# Side-chain changes in a minibinder against bacterial heme oxygenase

His16 marks the target site on a bacterial heme oxygenase, an enzyme that converts heme to biliverdin. The helices around it offer hydrophobic residues, including Leu131, Ile139 and Leu143, among many charged ones. A 66-residue minibinder was altered in rounds, each starting from the best design so far. Every structure and every verdict on binding came from computation, not measurement.

Target sequence: MTRLSTVLRTSTAQAHEDAERSPFMTRLLAGDGIPADFSALTAQLYPVYAALEAALDRFASHPVVAAVHDPALARTDRLASDLAELYGPTWAARRADGSIPTLPATAVYVDRLIRLDRPEALVAHHYVRYLGDLSGGQIVARLVARHYGVPAEALSFYRFEAIPKRKAYKDAYRARLDALALDDRTRALVVATAIEAFGLNRAVFTDLETARHRRPLHVA

Starting binder sequence: MDIDDEEFKKLFKEFKELYKEYKKGINPDKFFIFLYKVFSSGLFDKFQKYIKKNGFDFDIEDFFYP

The two are predicted to dock like this:
Amino acid sequence: MTRLSTVLRTSTAQAHEDAERSPFMTRLLAGDGIPADFSALTAQLYPVYAALEAALDRFASHPVVAAVHDPALARTDRLASDLAELYGPTWAARRADGSIPTLPATAVYVDRLIRLDRPEALVAHHYVRYLGDLSGGQIVARLVARHYGVPAEALSFYRFEAIPKRKAYKDAYRARLDALALDDRTRALVVATAIEAFGLNRAVFTDLETARHRRPLHVA
Amino acid sequence: MDIDDEEFKKLFKEFKELYKEYKKGINPDKFFIFLYKVFSSGLFDKFQKYIKKNGFDFDIEDFFYP
């Protein structure tokens, strides 16, 4: 009986790598982007985490979700604060009128989260987002601060002040996953959902790259 | 030892120096940037196995993967 945390990591490794090596992310982290590229990324993350955290609230009492659900991980308010720094105090109105767009892949990701009806599928999305943020997120924050001068006030999404020892937290999280009593069909659902979640993330990066190419380059 | 082995040994020497500084809280950004370069290179799998074989208790995969 292989531990669920081991199966998740091994089964998702390729999908995770494909997302991290997308043209948009590669350009951003190499310093070959512009500050607006980081702002656009942050703008897409907000609706995803808002939908994810609304789903977590809907299923908060379910034992499977309760095993991982943790207010210390919540990102929606951090993203709102970061967007206010990046776009100014009218950022929410600008999302509502479409001048800060929700890209098509982001809308698909959000719709998938809204339509979730299996708590075990929600655990897969929880794993992909939050454990990923605790892992590679520090590198993203450091590189965009270095390359583009992104201020610390716009990087609160990447800070987990209530989790000072990230490795210890991740080890405890994996122990909680491994303690879930899931049958083989439900384990397969969790793994498949995690692979899909990385694919949804990659699709957002693909749309961000496409949107980047459509920016006007007009010199008067 | 061939040229690839010598380049690999240089990479490992750099890892050890940056890791030592990282543990002391000195220039942690240098260590994270180095890890990102290794992770994004074609050397990641070989390098992870090499440091493990040489007794280093640092899991680069755990750093980048959930």

In the starting model, the binder's second helix laid Phe32, Ile33 and Tyr36 against the area around target Ile139 and Leu143. Its fourth helix and tail, ending in Tyr65 and Pro66, reached target His16, Tyr127, Leu131 and several basic residues. All changes below were made in the binder.

## Round 1: Pro66→Leu

The terminal Pro66 rested on target Tyr127 and Leu131, and its backbone hydrogen-bonded to target Arg174. In short, the prediction for leucine was worse binding. The variant could not be placed reliably and was dropped. Leucine keeps the hydrophobic character, so the loss may reflect proline's compact shape or backbone restraint.

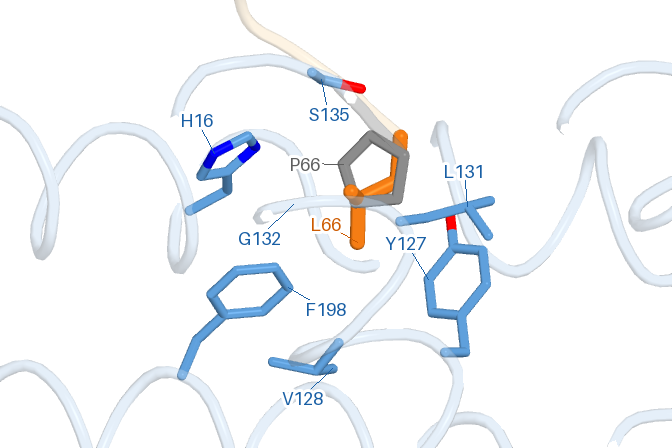
Pro66→Leu near target His16, Tyr127 and Leu131, with the old side chain gray, the new one orange and target residues blue. Only one of the repeated predictions is pictured each time, with dashes for its possible hydrogen bonds; the text counts only contacts that most of the models share.

## Round 2: Phe32→Asn + Phe64→Met

Both phenylalanines lay against target Ile139, Phe32 from helix 2 and Phe64 from helix 4, and Phe32 also met target Arg142. The pair was predicted to render the binder far less potent at binding than the starting design. No dependable pose emerged. A small polar asparagine would plausibly cover Ile139 poorly, although neither change was tested alone.

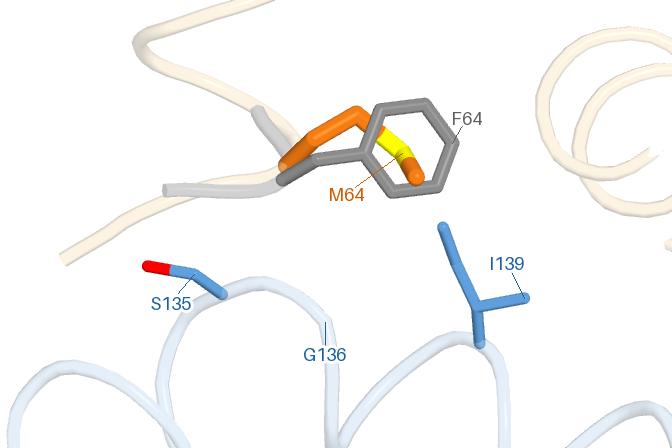
Phe64→Met beside target Ser135, Gly136 and Ile139.

## Round 3: Pro28→Ile + Phe44→Gln + Phe64→Leu

Pro28 in helix 2 and Phe44 in helix 3 had no persistent target contact, while Phe64 leaned on target Ile139. Computationally, this variant bound favorably compared with the starting design, and it became the best design so far.

Gln44 hydrogen-bonded to target Glu17 and Arg21, Ile28 grazed target Arg142, and Leu64 lightly met target His16, Ser135, Gly136 and Ile139. An amide can both donate and accept hydrogen bonds, which suits a neighboring acid and base. That may have helped offset the loss of Phe63's packing against target Ile139 and Pro66's bond to target Arg174.

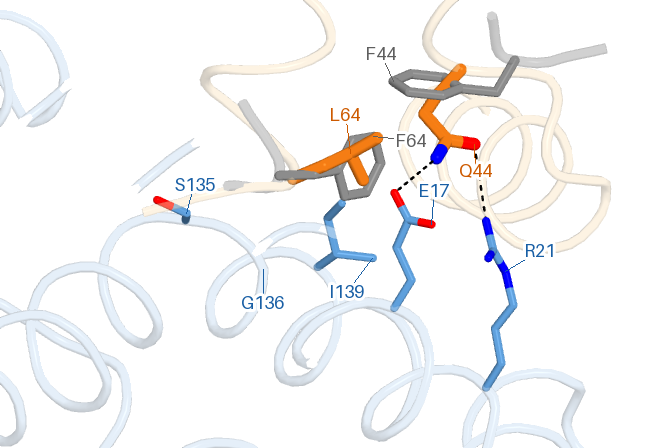
Phe64→Leu and Phe44→Gln with target Glu17, Arg21 and Ile139.

## Round 4: Phe63→Met + Pro66→Met

Phe63 in helix 4 now shared a backbone hydrogen bond with target Gly136, and Pro66 still sat on target Tyr127 and Leu131. The models suggested that the methionines weakened binding. The binder adopted a different pose in which both only brushed target Arg142. Flexible chains may have located the tail less well than the rings they replaced.

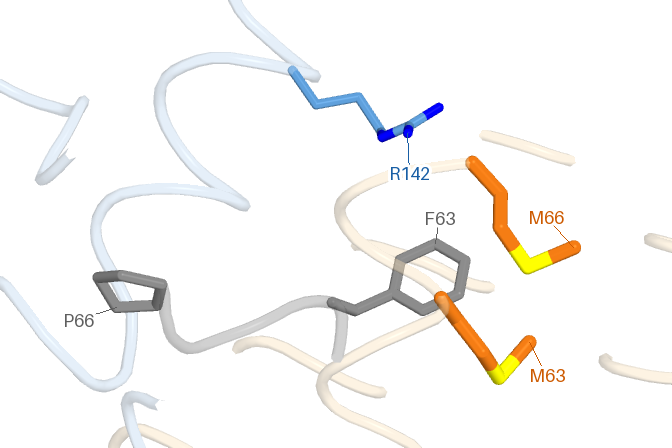
Pro66→Met and Phe63→Met near target Arg142, with the old binder overlaid on the new pose.

## Round 5: Pro66→Ile

Isoleucine replaced the proline lying against target Tyr127 and Leu131. The predicted result, briefly, was far worse binding. No reliable placement was found. As with leucine, hydrophobic bulk apparently could not substitute for the proline ring.

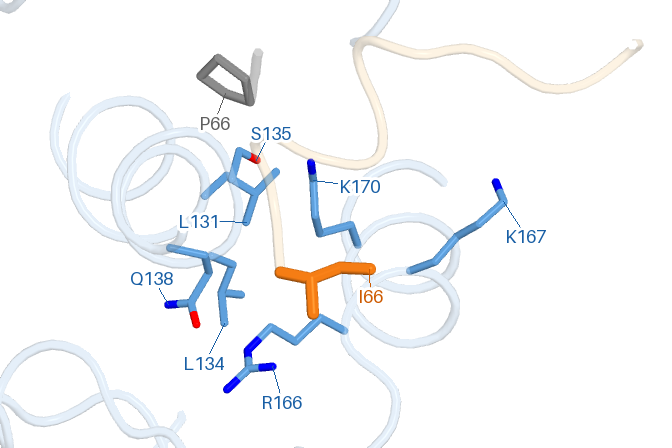
Pro66→Ile, superimposed on the earlier design's pose, near target Leu131, Ser135 and Lys170.

## Round 6: Tyr36→Leu + Phe63→Tyr + Tyr65→Glu

Tyr36 contacted target Leu29 and Leu143, and Phe63 bonded to the backbone of target Gly136. Tyr65 lay against target Arg9, His16 and Glu17, hydrogen-bonding to Glu17 and, through its backbone, to target Ser135 and Lys170. These changes were predicted to leave the binder much less able to bind than the best design so far. The pose was unresolved. Losing Tyr65's broad ring contacts was a plausible cause, but the three effects could not be separated.

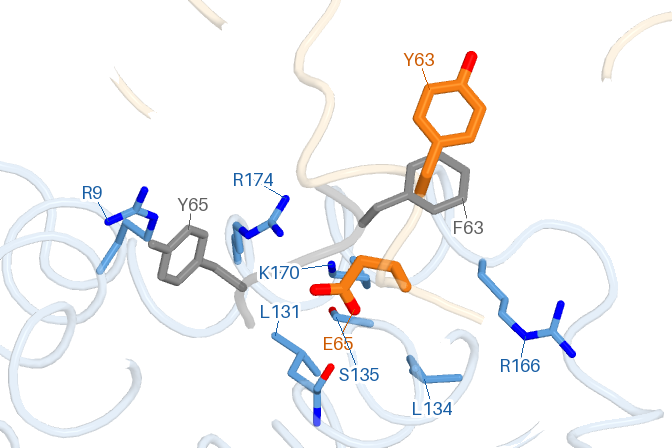
Tyr65→Glu and Phe63→Tyr, superimposed on the earlier design's pose, near target Arg9, Ser135 and Lys170.

## Round 7: Ile28→Leu + Phe63→Leu + Leu64→Glu

Ile28 grazed target Arg142, Phe63 held its backbone bond to target Gly136, and Leu64 sat loosely by target His16, Ser135, Gly136 and Ile139. In the calculations, the variant compared unfavorably with the best design so far. In an altered pose, Leu28 had no stable contact, the Leu63 backbone bonded to target Arg142, and Glu64 skimmed target Gln138 and Arg142. A charge at position 64 may have been hard to accommodate in the former pose.

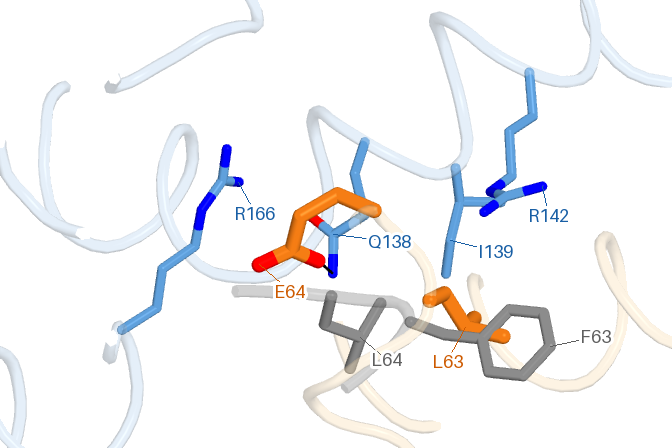
Leu64→Glu and Phe63→Leu near target Gln138, Ile139 and Arg142, with the old binder overlaid on the new pose.

## Round 8: Asp45→Arg + Asp62→Glu

Asp45 in helix 3 had no regular partner on the target. Asp62 in helix 4 touched target Lys167, formed salt bridges with target Lys170 and Arg174, and made a backbone hydrogen bond to Lys170. The prediction was that the pair strengthened binding, and both changes were carried forward.

Arg45 formed a salt bridge with target Glu17. Glu62 kept the aspartate's contacts and added a bridge to target Arg9, despite lying near the like charge of target Asp171. That arginine also gained a bond to the binder's Pro66 backbone and lost its bridge to binder Glu61. Better charge pairing probably contributed, through either change or both.

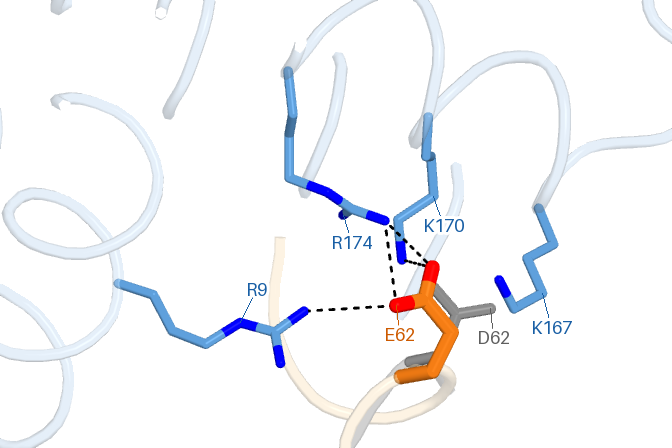
Asp62→Glu among target Arg9, Lys167, Lys170 and Arg174.

## Round 9: Tyr36→Met + Phe56→Tyr + Phe63→Leu

Tyr36 covered target Leu29, Ile139 and Leu143, the loop residue Phe56 made no lasting contact, and Phe63 by now only skimmed target Ser135, Gly136 and Ile139. In brief, better binding was predicted, and this variant became the best design so far.

Met36 and Leu63 both pressed against target Ile139, Leu63 restored the backbone bond to target Gly136, and Tyr56 stayed out of the interface. Binder Asp29, Phe32 and Ile33 gained packing against target Arg146, Leu143 and His147, respectively. Slimmer hydrophobic side chains may have let helices 2 and 4 settle more closely.

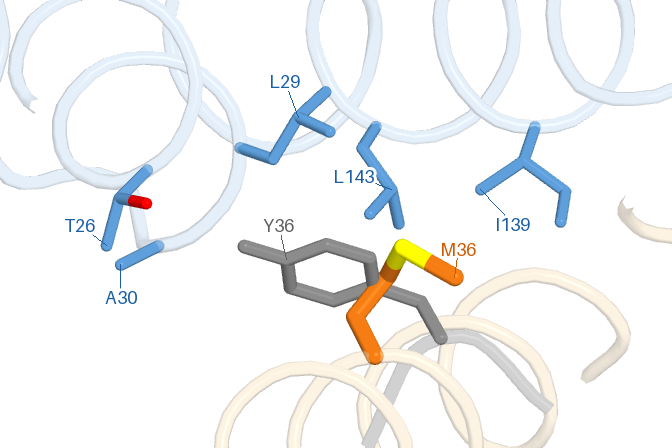
Tyr36→Met with target Leu29, Ile139 and Leu143.

## Round 10: Phe32→Tyr + Glu62→Pro + Pro66→His

Phe32 rested on target Ile139, Arg142 and Leu143, and Glu62 bridged target Arg9, Lys170 and Arg174. Pro66 met target Tyr127 and Leu131, with backbone bonds to target Arg9 and Arg174. The set was predicted to make the binder far less potent at binding than the best design so far. No credible pose was obtained. Proline at 62 removes a charge and can distort a helix, which may have compounded the loss of the terminal proline.

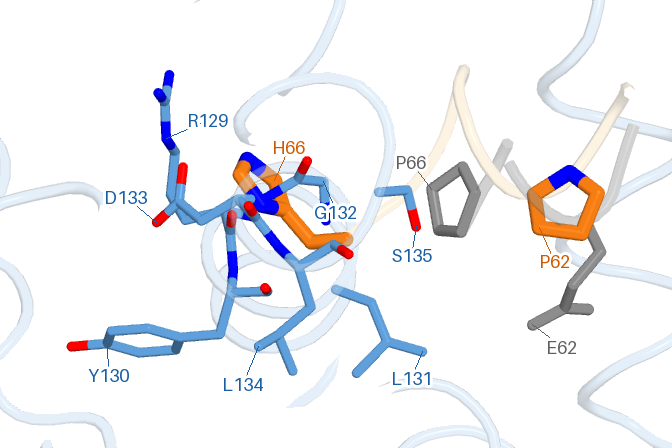
Pro66→His and Glu62→Pro, superimposed on the earlier design's pose, near target Leu131, Gly132 and Ser135.

## Round 11: Gln44→Arg + Tyr65→Glu

Gln44 hydrogen-bonded to target Glu17 and Arg21, while the Tyr65 side chain lay against target Arg9, His16 and Glu17. Computationally, the variant bound much less favorably than the best design so far.

Arg44 paired with target Glu20 instead. Glu65 kept the backbone bonds to target Ser135 and Lys170 and hydrogen-bonded to target His16, but the ring's packing was gone. Binder Phe39 also lost its hold on target Glu17 and Arg21. These losses seemingly outweighed a bridge gained between binder Asp29 and target Arg142, and new packing of binder Met36 against target Leu29.

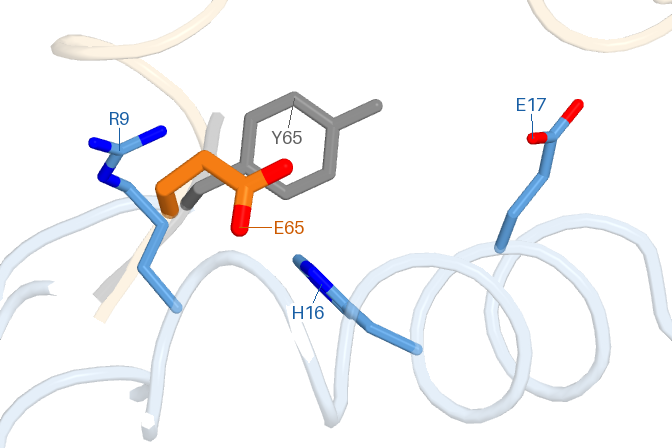
Tyr65→Glu beside target Arg9, His16 and Glu17.

## Round 12: Ile33→Leu + Gly42→Pro + Leu64→Ser

Ile33 nestled against target Leu143, Arg146 and His147. The loop residue Gly42 brushed target Arg21, and Leu64 made light contacts around target Gly136. Modelling suggested that the changes greatly weakened binding. With no trustworthy pose, contacts could not explain the result, though a proline in place of flexible glycine may have strained the loop.

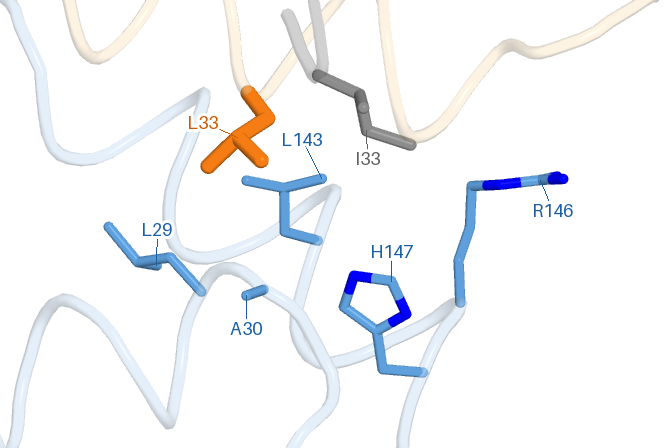
Ile33→Leu near target Leu143, Arg146 and His147.

## Round 13: Phe32→Leu + Phe39→Leu + Pro66→Tyr

In helix 2, Phe32 covered target Ile139, Arg142 and Leu143, and Phe39 lay across target Glu17, Glu20 and Arg21. Pro66 sat against target Tyr127 and Leu131. The computed verdict was far worse binding. The binder had no well-defined placement. Leucines may have covered too little surface, or tyrosine may have fitted poorly at the terminus.

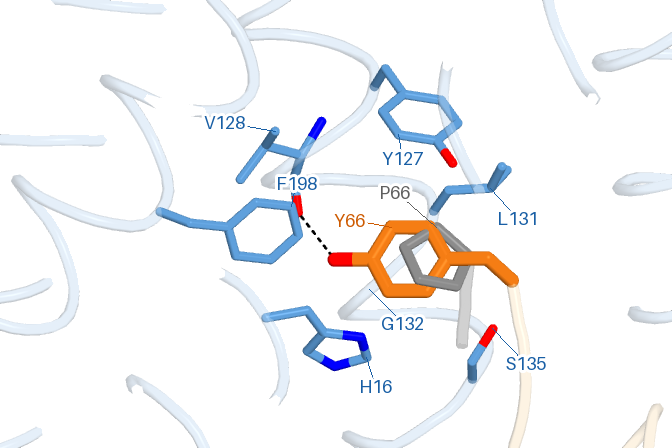
Pro66→Tyr with target His16, Tyr127, Leu131 and Phe198.

## Round 14: Phe32→Met + Glu61→Lys + Pro66→Ile

Phe32 occupied the patch around target Ile139, Glu61 in helix 4 just reached target Arg9, and Pro66 contacted target Tyr127 and Leu131. Together the changes were predicted to render binding far weaker than in the best design so far. The pose was uncertain. Pro66→Ile had done similar harm alone and may have sufficed here, so little could be inferred about the other two.

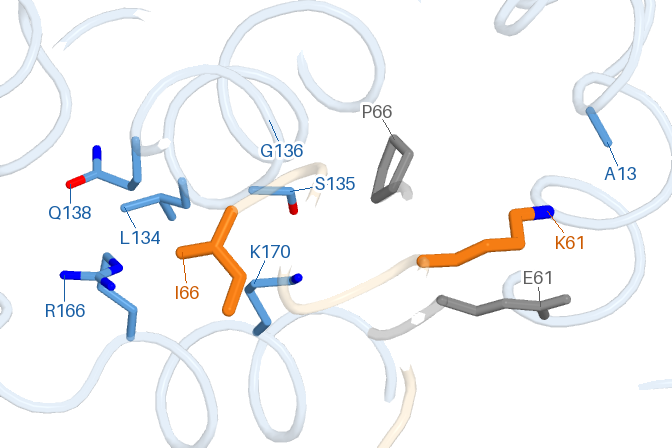
Pro66→Ile and Glu61→Lys, superimposed on the earlier design's pose, near target Ala13, Ser135 and Lys170.

## Round 15: Phe8→Leu

Phe8 lay in helix 1, without sustained target contact. In the calculations, the leucine variant bound comparably to the best design so far, and it was not retained. Leu8 also stayed off the target, which probably explains the neutral result, although binder Asp29 gained a salt bridge to target Arg142.

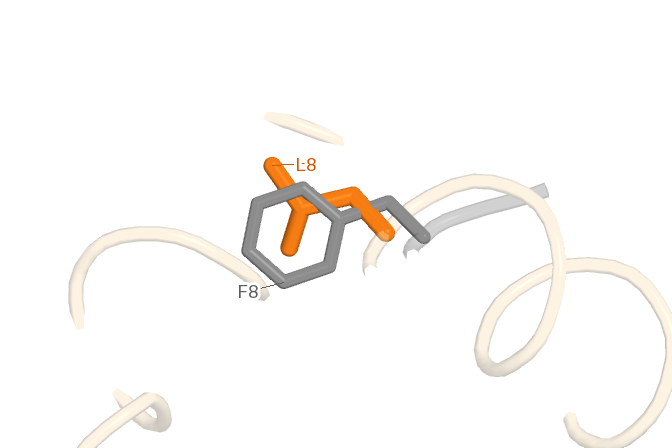
Phe8→Leu, with no target residue near enough to be drawn.

## Round 16: Leu64→Gln + Tyr65→Asp

Leu64 lightly touched target His16, Ser135, Gly136 and Ile139, and Tyr65 rested against target Arg9, His16 and Glu17. The models indicated that the pair sharply weakened binding. No dependable pose emerged. As in both variants with Glu65, an acid appeared to be a poor replacement for the ring, though position 65 was never changed alone.

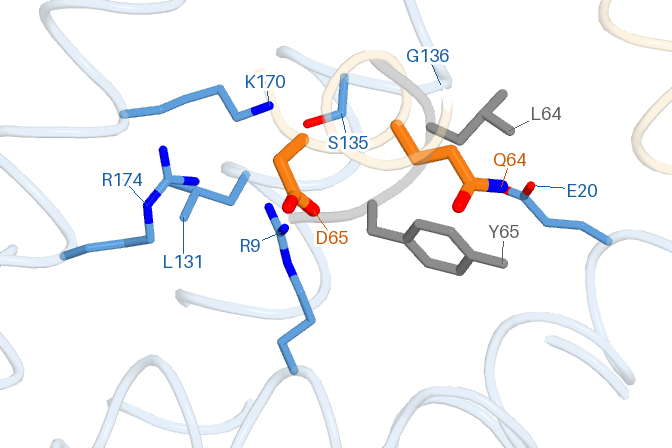
Tyr65→Asp and Leu64→Gln, superimposed on the earlier design's pose, near target Arg9, Ser135 and Lys170.

## Round 17: Pro66→Asn

Pro66 combined ring contacts to target Tyr127 and Leu131 with backbone bonds to target Arg9 and Arg174. Put briefly, asparagine gave far worse predicted binding. The variant could not be positioned with confidence. Since polar and hydrophobic replacements had both fared poorly, proline's shape and rigidity were probably what mattered.

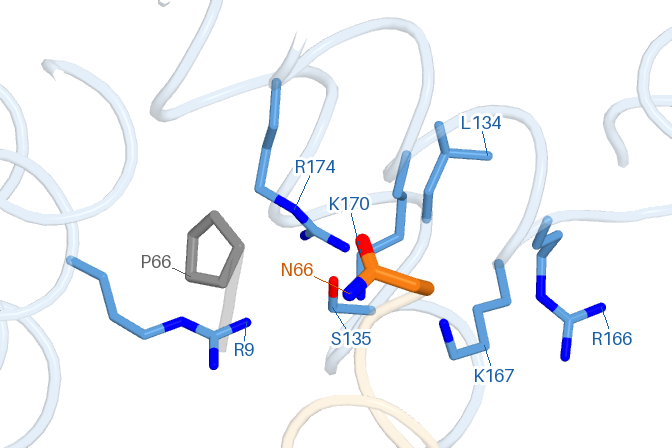
Pro66→Asn, superimposed on the earlier design's pose, near target Arg9, Lys170 and Arg174.

## Round 18: Ser40→Phe

Ser40 in helix 2 made only glancing contact with target Arg21. Phenylalanine was predicted to make the binder more potent at binding than the best design so far, and it was kept. The ring lay against target Arg21, Thr26 and Leu29, probably burying surface that serine was too small to reach. Binder Asp29 gained a salt bridge to target Arg142, while binder Phe32 lost its packing against target Leu143.

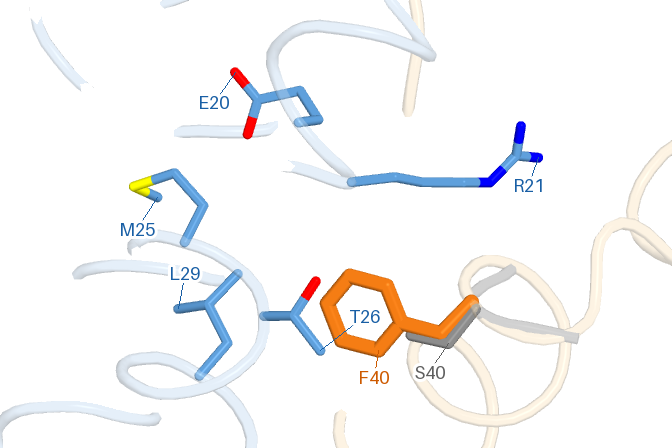
Ser40→Phe with target Arg21, Thr26 and Leu29.

## The final design

The best design overall came from round 18 and carried Pro28→Ile + Tyr36→Met + Ser40→Phe + Phe44→Gln + Asp45→Arg + Phe56→Tyr + Asp62→Glu + Phe63→Leu + Phe64→Leu. Its predicted binding was far better than that of the starting design, and its interface was modelled with confidence.

Final binder sequence: MDIDDEEFKKLFKEFKELYKEYKKGINIDKFFIFLMKVFFSGLQRKFQKYIKKNGYDFDIEELLYP

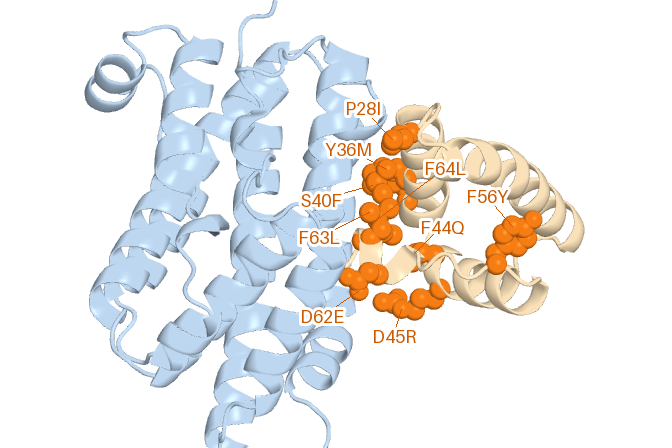
The whole final complex, with the target pale blue, the binder pale orange and side chains that differ from the start as orange spheres.

## What this target wants from a binder

The predictions favored a tail ending in Tyr65 and Pro66, with the aromatic ring against target Arg9, His16 and Glu17 and the proline against target Tyr127 and Leu131. Just before the tail, they favored glutamate at 62 to reach target Arg9, Lys170 and Arg174, and leucines at 63 and 64 near target Gly136 and Ile139.

Along helix 2, the preferred face was hydrophobic. Binder Ile28, Phe32, Ile33 and Met36 covered the stretch from target Ile139 to Arg146, while Phe39 and Phe40 covered the area around target Arg21. Polar partners completed the interface: binder Asp29 for target Arg142 and Arg146, Gln44 for target Glu17 and Arg21, and Arg45 for that same glutamate. Among the retained changes, only Ser40→Phe was tested alone, so the others were supported as groups.

The predictions argued most directly against replacing Pro66. They also disfavored every variant that replaced Phe32, put an acid at 65 or put a polar side chain at 64, although those changes always came with others.